The target is a WGR domain-containing protein from a Candidatus Competibacteraceae bacterium, and the sequence used may represent just one domain. Its binding site spans a tryptophan-bearing loop, the neighbouring strands and a stretch near the N-terminus. The binder was an antibody Fv. All complexes described here were modelled, and all binding outcomes were predicted from them rather than measured.

Target sequence: MQSTPHTQPTTMIYAVDTWQHLRWHKDTRYYDAQLHQDLWGQWVLTCAWGRRNSKLGQVRHTPCETYQQGLDLLQATIKRRKQRGYVLVES

Starting design: VH: QVQLVQSGAEVRKPGASVKVSCKASGDSFRSRGLSWVRQAPGQGLEWMGSINLFIGLIAYAQKFQGRVTITADESTSTAYMELSSLRSEDTAIYYCARFDGKNGGYDSWGKGTLVTVSS VL: DIQMTQSPSTLSASIGDRVTITCRASEGDDYNFAWYQQKPGKAPKLLIYKYPNLDSGAPSRFSGSGSGTDFTLTISSLQPDDFATYYCQQRYYSTLTFGGGTKLEIK

Computed backbone of the complex, before any changes:
């Protein structure tokens, strides 16, 4: 069972409006990066990559102590994708 | 101050199901994670799963996947844990616990619900 | 799932002793690591969160050290109230695991 996350809370634990989701393509490959919060409210950079029409992909979750740490990691990821020839297709 | 009030003790036969409730008195039920942790007599703590209504996610420990169902009713600030296909080794105290994202730990616990599975 | 090795499983010590309990986690980090104390018939109580931060309700004789995958809980001078069972806990994204526990008994 799953509720929609777009509901506005009365607390400040989750800052959903600052979550980021970027997707890149290079030929048949994809790369996703999400800066978001997990079940416990912790900031996590979740990256997933592979080939677009394959079930064989990889996922990595990198816990972040703060939003800013996550943003720094995301910026490094953006730079690396561009250097490797990936094209941003969703943001 | 948040208090977690759990339903009373249950006795079941093997093969049956049990559903335990946990009512959060206070505020902020939706945005804080709520977890179920069990402890068999003389044994350690086992995380069973967690629910967070705000982000719409539920996670279960691999050991309980397929047998445990965690739900919540926001209007009554009550979470539920249902464990099916009970076995004698499921005899345990079942705790609900509330995660505090600020502290990064489970700082509020219910008193536990004893579930006894006996033939 | 996270593999957790907590040692020792039982520790006998005297009041005033310095005791150390160890936990090794197969993954995770300091930020997601915690220690809990549990007394018979009671729910667990948080001691250390976002390793090695001491919970405000925990006595200052408790401390944590270590990082990465190896974590310790130290009680600098054991008091009567400290005889209990201690559990480490690690989480990583959508999973969480407790250690097997260490029962601290009076010698």

Binder residues are marked heavy or light, and all others belong to the target. Numbering runs sequentially along each chain, without an antibody scheme.

At the start, heavy Phe99, light Arg91 and light Leu96 surrounded the target's Trp40. Heavy Asn52, Phe54 and Ile55 gathered at the target's Tyr14, while light Tyr93 lay across the strands. Each candidate was built on the best design so far, the incumbent, and compared with it.

With heavy A59M and light N32W/S94W/L96I in place, predicted binding fell sharply. Light Asn32 had hydrogen-bonded to Gln42 and light Leu96 had rested against Trp40, while the other two positions only grazed Leu39 or Trp40. Two new tryptophans may have crowded this loop, but the candidate could not be placed reliably on the target, so its contacts offered no explanation.

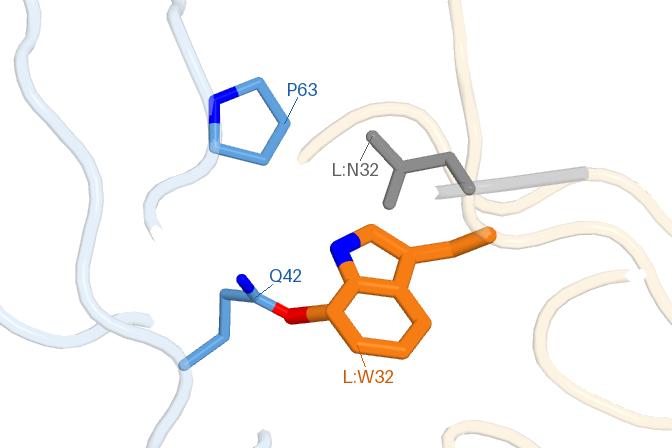
Light N32W near Gln42 and Pro63, with the old side chain gray, the new one orange and target residues blue. Here and below, any dashes link polar atoms that lie close in one sampled model; some don't hold up in repeat predictions, and the text doesn't count them.

Heavy G33P was annotated as affinity-enhancing in the prediction. Glycine at this CDR-H1 position had scarcely reached Leu39, whereas the proline ring packed against it. Proline adds nonpolar surface and restricts the backbone, and either could have helped. Heavy Trp47 and heavy Ser50 also closed on Trp40, which gained a hydrogen bond from the light Tyr93 backbone and lost one from heavy Tyr106. This candidate became the incumbent.

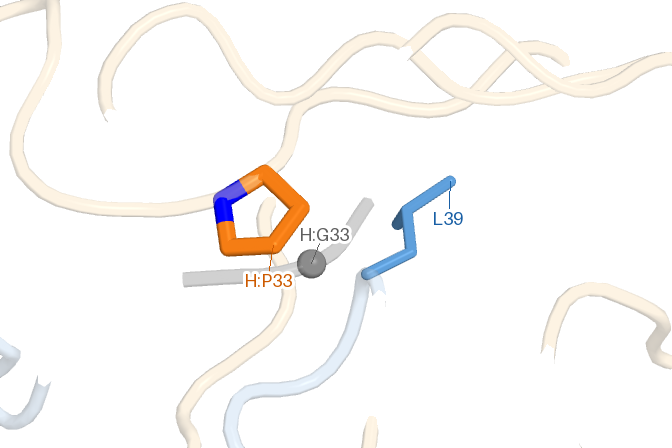
Heavy G33P beside the target's Leu39.

In silico, the light D29I/R91F variant's affinity declined steeply relative to the incumbent. Light Asp29 had touched Pro63, but isoleucine found no stable partner. Light Phe91 kept the arginine's contact with Trp40 and added packing and a backbone hydrogen bond at Gln42. However, heavy Pro33 moved from Leu39 to Trp40, and light Tyr93 lost its bond to Trp40, suggesting that the loop sat less favorably.

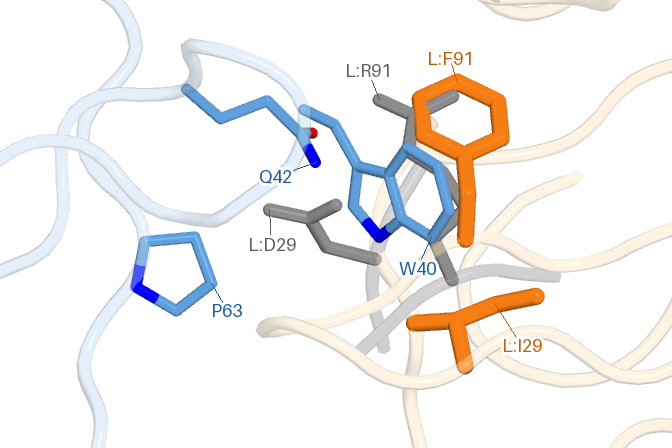
Light D29I/R91F with the target's Trp40, Gln42 and Pro63.

With heavy S31Y/F99M/G101V and light S94Y in place, modelled binding fell. Heavy Tyr31 exchanged a backbone hydrogen bond to Thr11 for contact with Met12, heavy Val101 reached Ile13, and light Tyr94 met Asp38 and Leu39. Heavy Met99 still touched Trp40, though without an aromatic ring to set against the indole. Trp40 also lost heavy Ser50 and its bond to light Tyr93 while gaining other partners, so the added contacts may have cost a better fit.

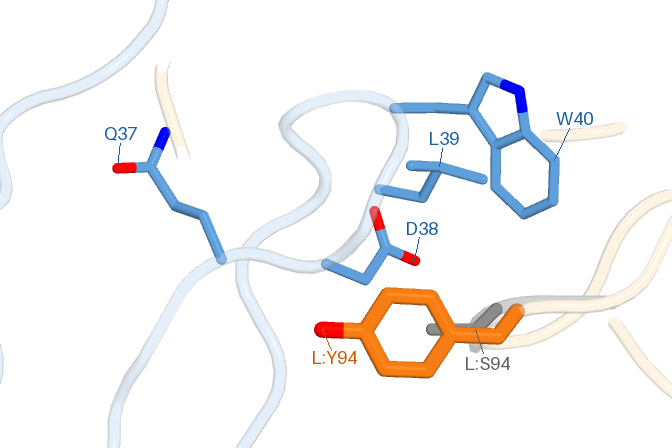
Light S94Y beside the target's Gln37, Asp38, Leu39 and Trp40.

The computed annotation for heavy R32Y was affinity-neutral, and the incumbent stayed. Arginine had leaned on Thr11, while tyrosine made no lasting contact with the target. That contact at the edge of the site therefore seemed to contribute little.

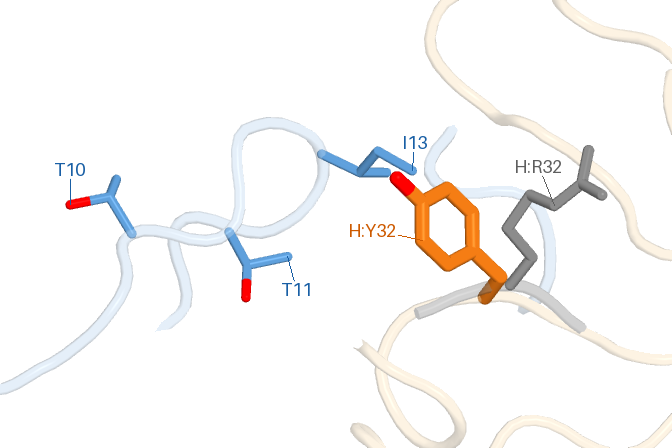
Heavy R32Y near the target's Thr10, Thr11 and Ile13.

In silico, the light Y31N/R91F variant's affinity dropped below the incumbent's. Shortening light Tyr31 to asparagine nearly removed its contact with Glu65, while light Phe91 lay against Trp40 as arginine had. The loss of aromatic surface at one position or of positive charge at the other could have been responsible.

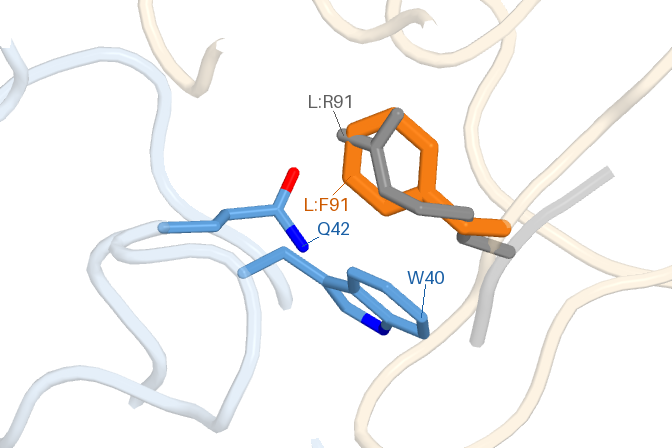
Light R91F with the target's Trp40 and Gln42.

With heavy S31A/R32L/S35D and light T95L in place, predicted binding weakened. Heavy Ala31 touched Pro9 in place of the backbone bond to Thr11, heavy Leu32 stayed on Thr11, and light Leu95 remained marginal to Trp40. Heavy Asp35 gained a hydrogen bond to Trp40, but the heavy chain lost packing at Leu39 and Tyr14. One new bond may not have repaid those losses and the cost of bringing a charge near a nonpolar loop.

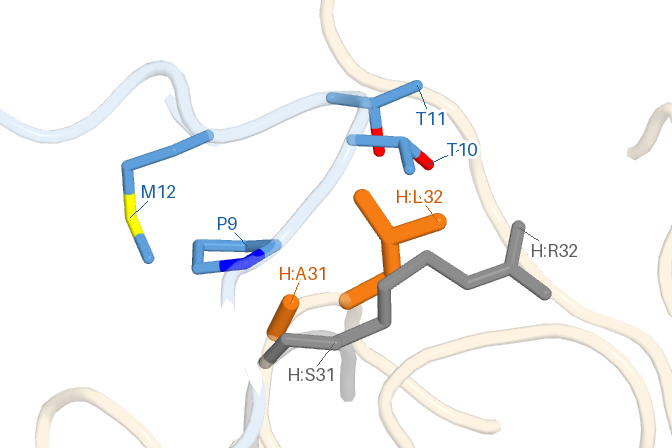
Heavy S31A/R32L along the target's Pro9 to Met12.

Heavy S31R/F54I with light Y92M/L96R was annotated as strongly affinity-reducing in the model. Previously, heavy Ser31 had bonded to Thr11, heavy Phe54 had covered Met12 and Tyr14, light Tyr92 had bonded to the His61 backbone, and light Leu96 had touched Trp40. No dependable binding arrangement emerged afterwards. A long, charged arginine among the side chains around Trp40 was one plausible cause.

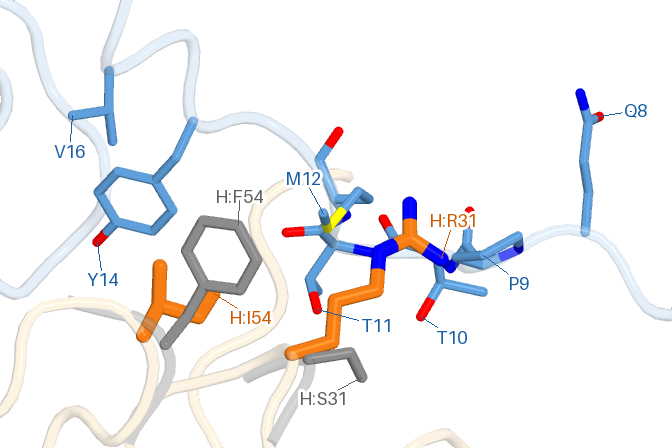
Heavy S31R/F54I laid onto the earlier design's pose, near the target's Thr11, Met12, Tyr14 and Val16.

In silico, the candidate carrying heavy F54L and light D29I/Y31N/R91F fell far below the incumbent in affinity. Heavy Leu54 preserved the contacts with Met12 and Tyr14, and light Phe91 the one with Trp40. The two CDR-L1 positions, however, let go of Pro63 and Glu65. Leu39 also lost packing from heavy Pro33 and heavy Asn52, and gaining heavy Leu57 apparently did not compensate.

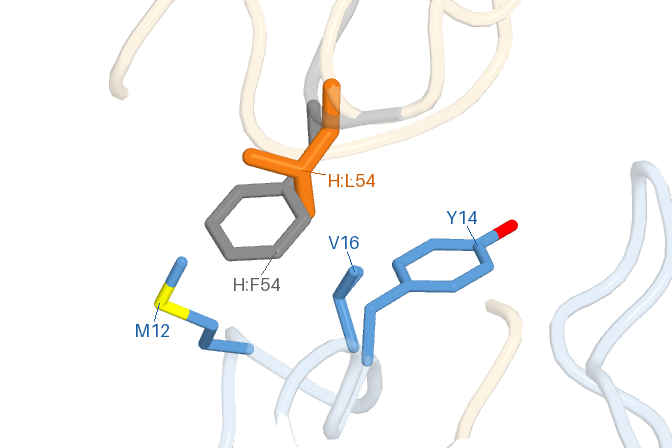
Heavy F54L with the target's Met12, Tyr14 and Val16.

With heavy N52M/G101S in place, predicted binding rose. Heavy Met52 kept the packing on Tyr14 and Leu39 but gave up asparagine's hydrogen bonds to both. In CDR-H3, where glycine had hardly met the target, heavy Ser101 touched Ile13 and hydrogen-bonded to the Trp40 backbone. A small hydroxyl side chain suits an accessible backbone group, making serine an appealing explanation, although neither substitution was tested alone. Both passed into the new incumbent.

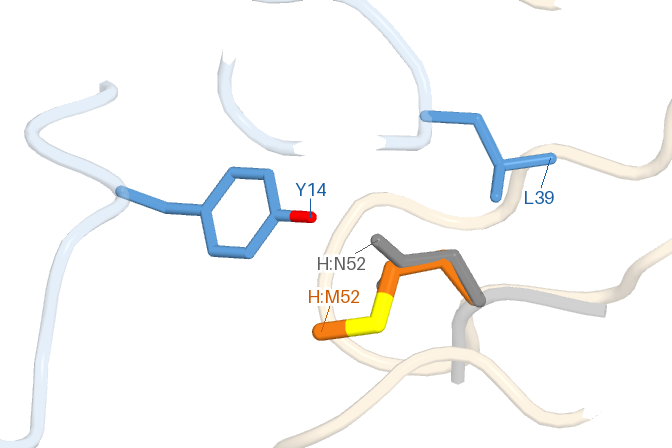
Heavy N52M with the target's Tyr14 and Leu39.

The computed annotation for heavy M52N with light D29I/N32G/S94D was affinity-enhancing. Restoring heavy Asn52 recovered the hydrogen bonds to Tyr14 and the Leu39 backbone. Light Asp94 retained the bond that serine had by then formed to that backbone and added packing on Leu39, despite sitting near the like-charged Asp38. Light Ile29 and light Gly32 made no stable contacts, so a bond to Gln42 disappeared, but light Tyr31 now reached Pro63. The gains around Tyr14 and Leu39 may have outweighed the repulsion and several lost hydrogen bonds. All four substitutions were carried forward.

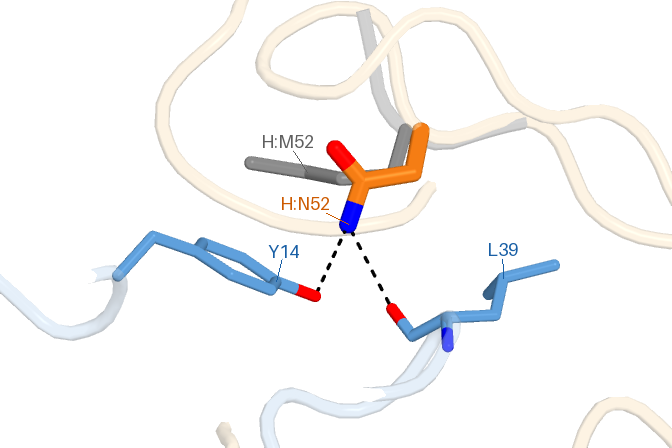
Heavy M52N with the target's Tyr14 and Leu39.

In silico, the light Y93L variant's affinity declined relative to this incumbent. Tyrosine had spanned His36, Asp38, Val44 and His61. Leucine kept the backbone hydrogen bond to Trp40 and still touched Val44 and His61, but no longer covered His36 or Asp38. As a lone substitution, it gave good grounds to infer that this strand surface favored a broad aromatic side chain.

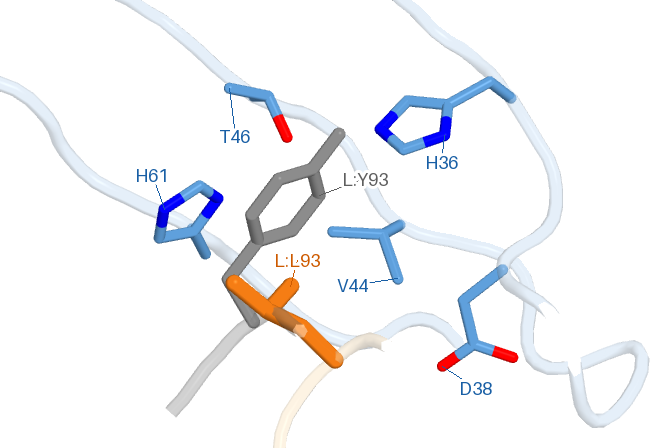
Light Y93L with the target's His36, Asp38, Val44, Thr46 and His61.

With heavy S35W/I55M and light Y31L/D94F in place, modelled binding fell a long way. Heavy Ile55 had nestled against Tyr14 and Trp19, light Tyr31 had engaged Gln42, Pro63 and the His61 backbone, and light Asp94 had held Leu39. Heavy Ser35 had sat at the fringe of Trp40, where a tryptophan might not fit. The new complex was too uncertain to check that idea.

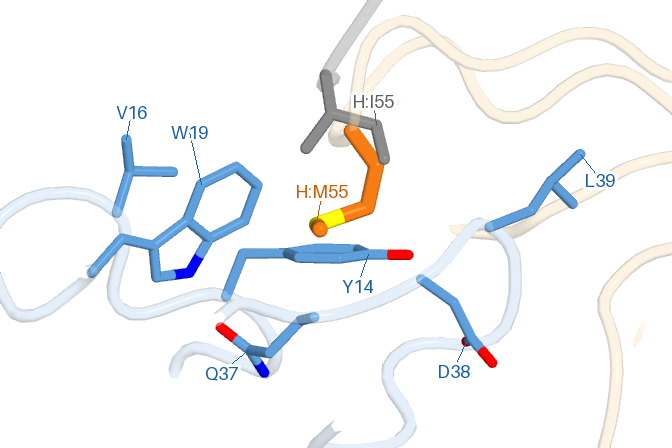
Heavy I55M laid onto the earlier design's pose, near the target's Tyr14, Val16, Trp19 and Leu39.

Light Y31N/R91F, tried again on the current incumbent, was annotated as strongly affinity-reducing in the prediction. Light Asn31 only brushed Gln42, giving up tyrosine's packing there and on Pro63, along with its bond to the His61 backbone. Light Phe91 stayed on Trp40, but heavy Pro33 lost both Leu39 and Trp40. The penalty was larger than before, perhaps because light Tyr31 now did more at the interface.

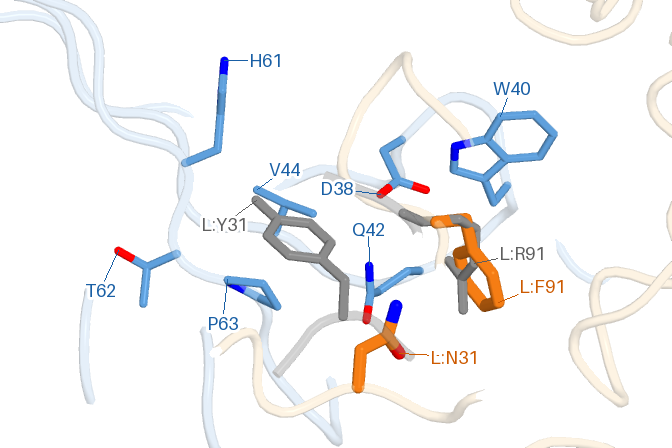
Light Y31N/R91F with the target's Trp40, Gln42, His61 and Pro63.

In silico, the variant with heavy S50M/I55F/S101Y and light Y92T had far lower affinity than the incumbent. Heavy Met50 still met Leu39 and Trp40, and light Thr92 remained peripheral. Heavy Tyr101 kept the bond to the Trp40 backbone but packed on Trp40 instead of Ile13. Heavy Phe55 retained Tyr14 while leaving Trp19 for Ile13, Trp40 and Gly41. The binder shifted as a whole, and heavy Asn52 lost its bond to Tyr14, suggesting that the larger side chains displaced a close fit.

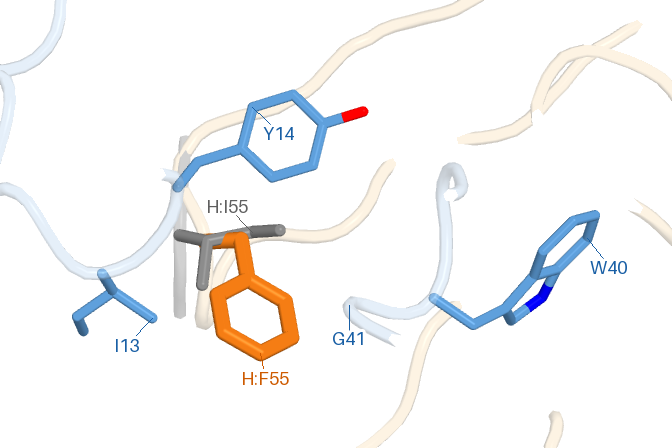
Heavy I55F, with the old binder laid onto the new pose, near the target's Ile13, Tyr14, Trp40 and Gly41.

With heavy S50P/F99W in place, predicted binding dropped steeply. Heavy Pro50 kept Leu39 but lost serine's contact with Trp40. Heavy Trp99 packed on Trp40 as phenylalanine had and added a bond to its backbone. Yet heavy Pro33 came away from Leu39 and Trp40, and heavy Asn52 stopped packing on Tyr14. The larger ring may have displaced the loop, or proline may have distorted the binder's backbone.

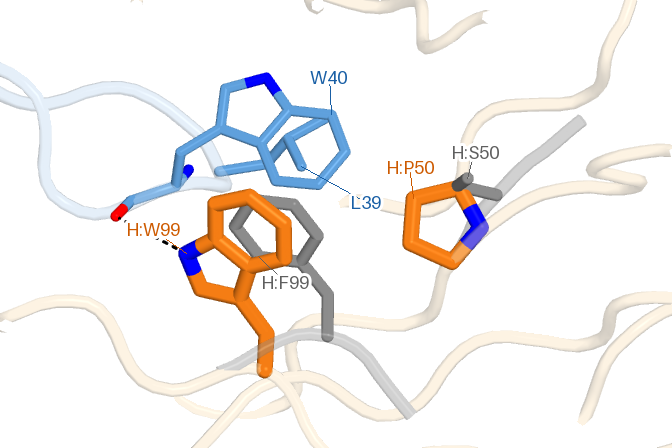
Heavy S50P/F99W with the target's Leu39 and Trp40.

The best design overall carried heavy G33P/G101S and light D29I/N32G/S94D. It was predicted to bind far better than the starting design, with a confidently modelled interface.

Final design: VH: QVQLVQSGAEVRKPGASVKVSCKASGDSFRSRPLSWVRQAPGQGLEWMGSINLFIGLIAYAQKFQGRVTITADESTSTAYMELSSLRSEDTAIYYCARFDSKNGGYDSWGKGTLVTVSS VL: DIQMTQSPSTLSASIGDRVTITCRASEGIDYGFAWYQQKPGKAPKLLIYKYPNLDSGAPSRFSGSGSGTDFTLTISSLQPDDFATYYCQQRYYDTLTFGGGTKLEIK

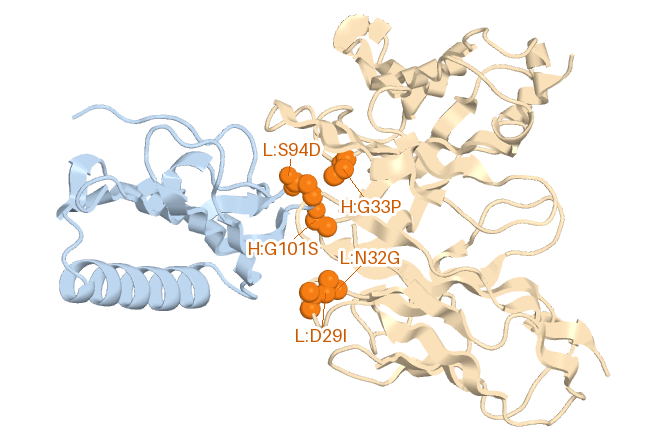
The whole final complex, with the target pale blue, the binder pale orange and side chains that differ from the start as orange spheres.

The predictions favor a binder that closely encloses the target's Leu39 and Trp40. Heavy Pro33 had the clearest support, having helped on its own. Aromatic heavy Trp47 and Phe99, nonpolar heavy Leu57 and light Leu96, and the long side chain of light Arg91 lined the same enclosure. Among them, small polar residues fitted well: heavy Ser50 packed against the loop, while heavy Asn52, heavy Ser101 and light Asp94 bonded to its backbone. On the flanks, the models favor hydrophobic heavy Phe54 and Ile55 around the target's Tyr14, and tyrosines at light 31 and 93 across the strands.

The predictions argue against shrinking those tyrosines or crowding the loop with bulkier residues, even when doing so adds contacts. Light R91F also deserves caution, since every candidate containing it fared worse. Apart from light Y93L, these warnings rest on combined substitutions, so the share of each position remains uncertain.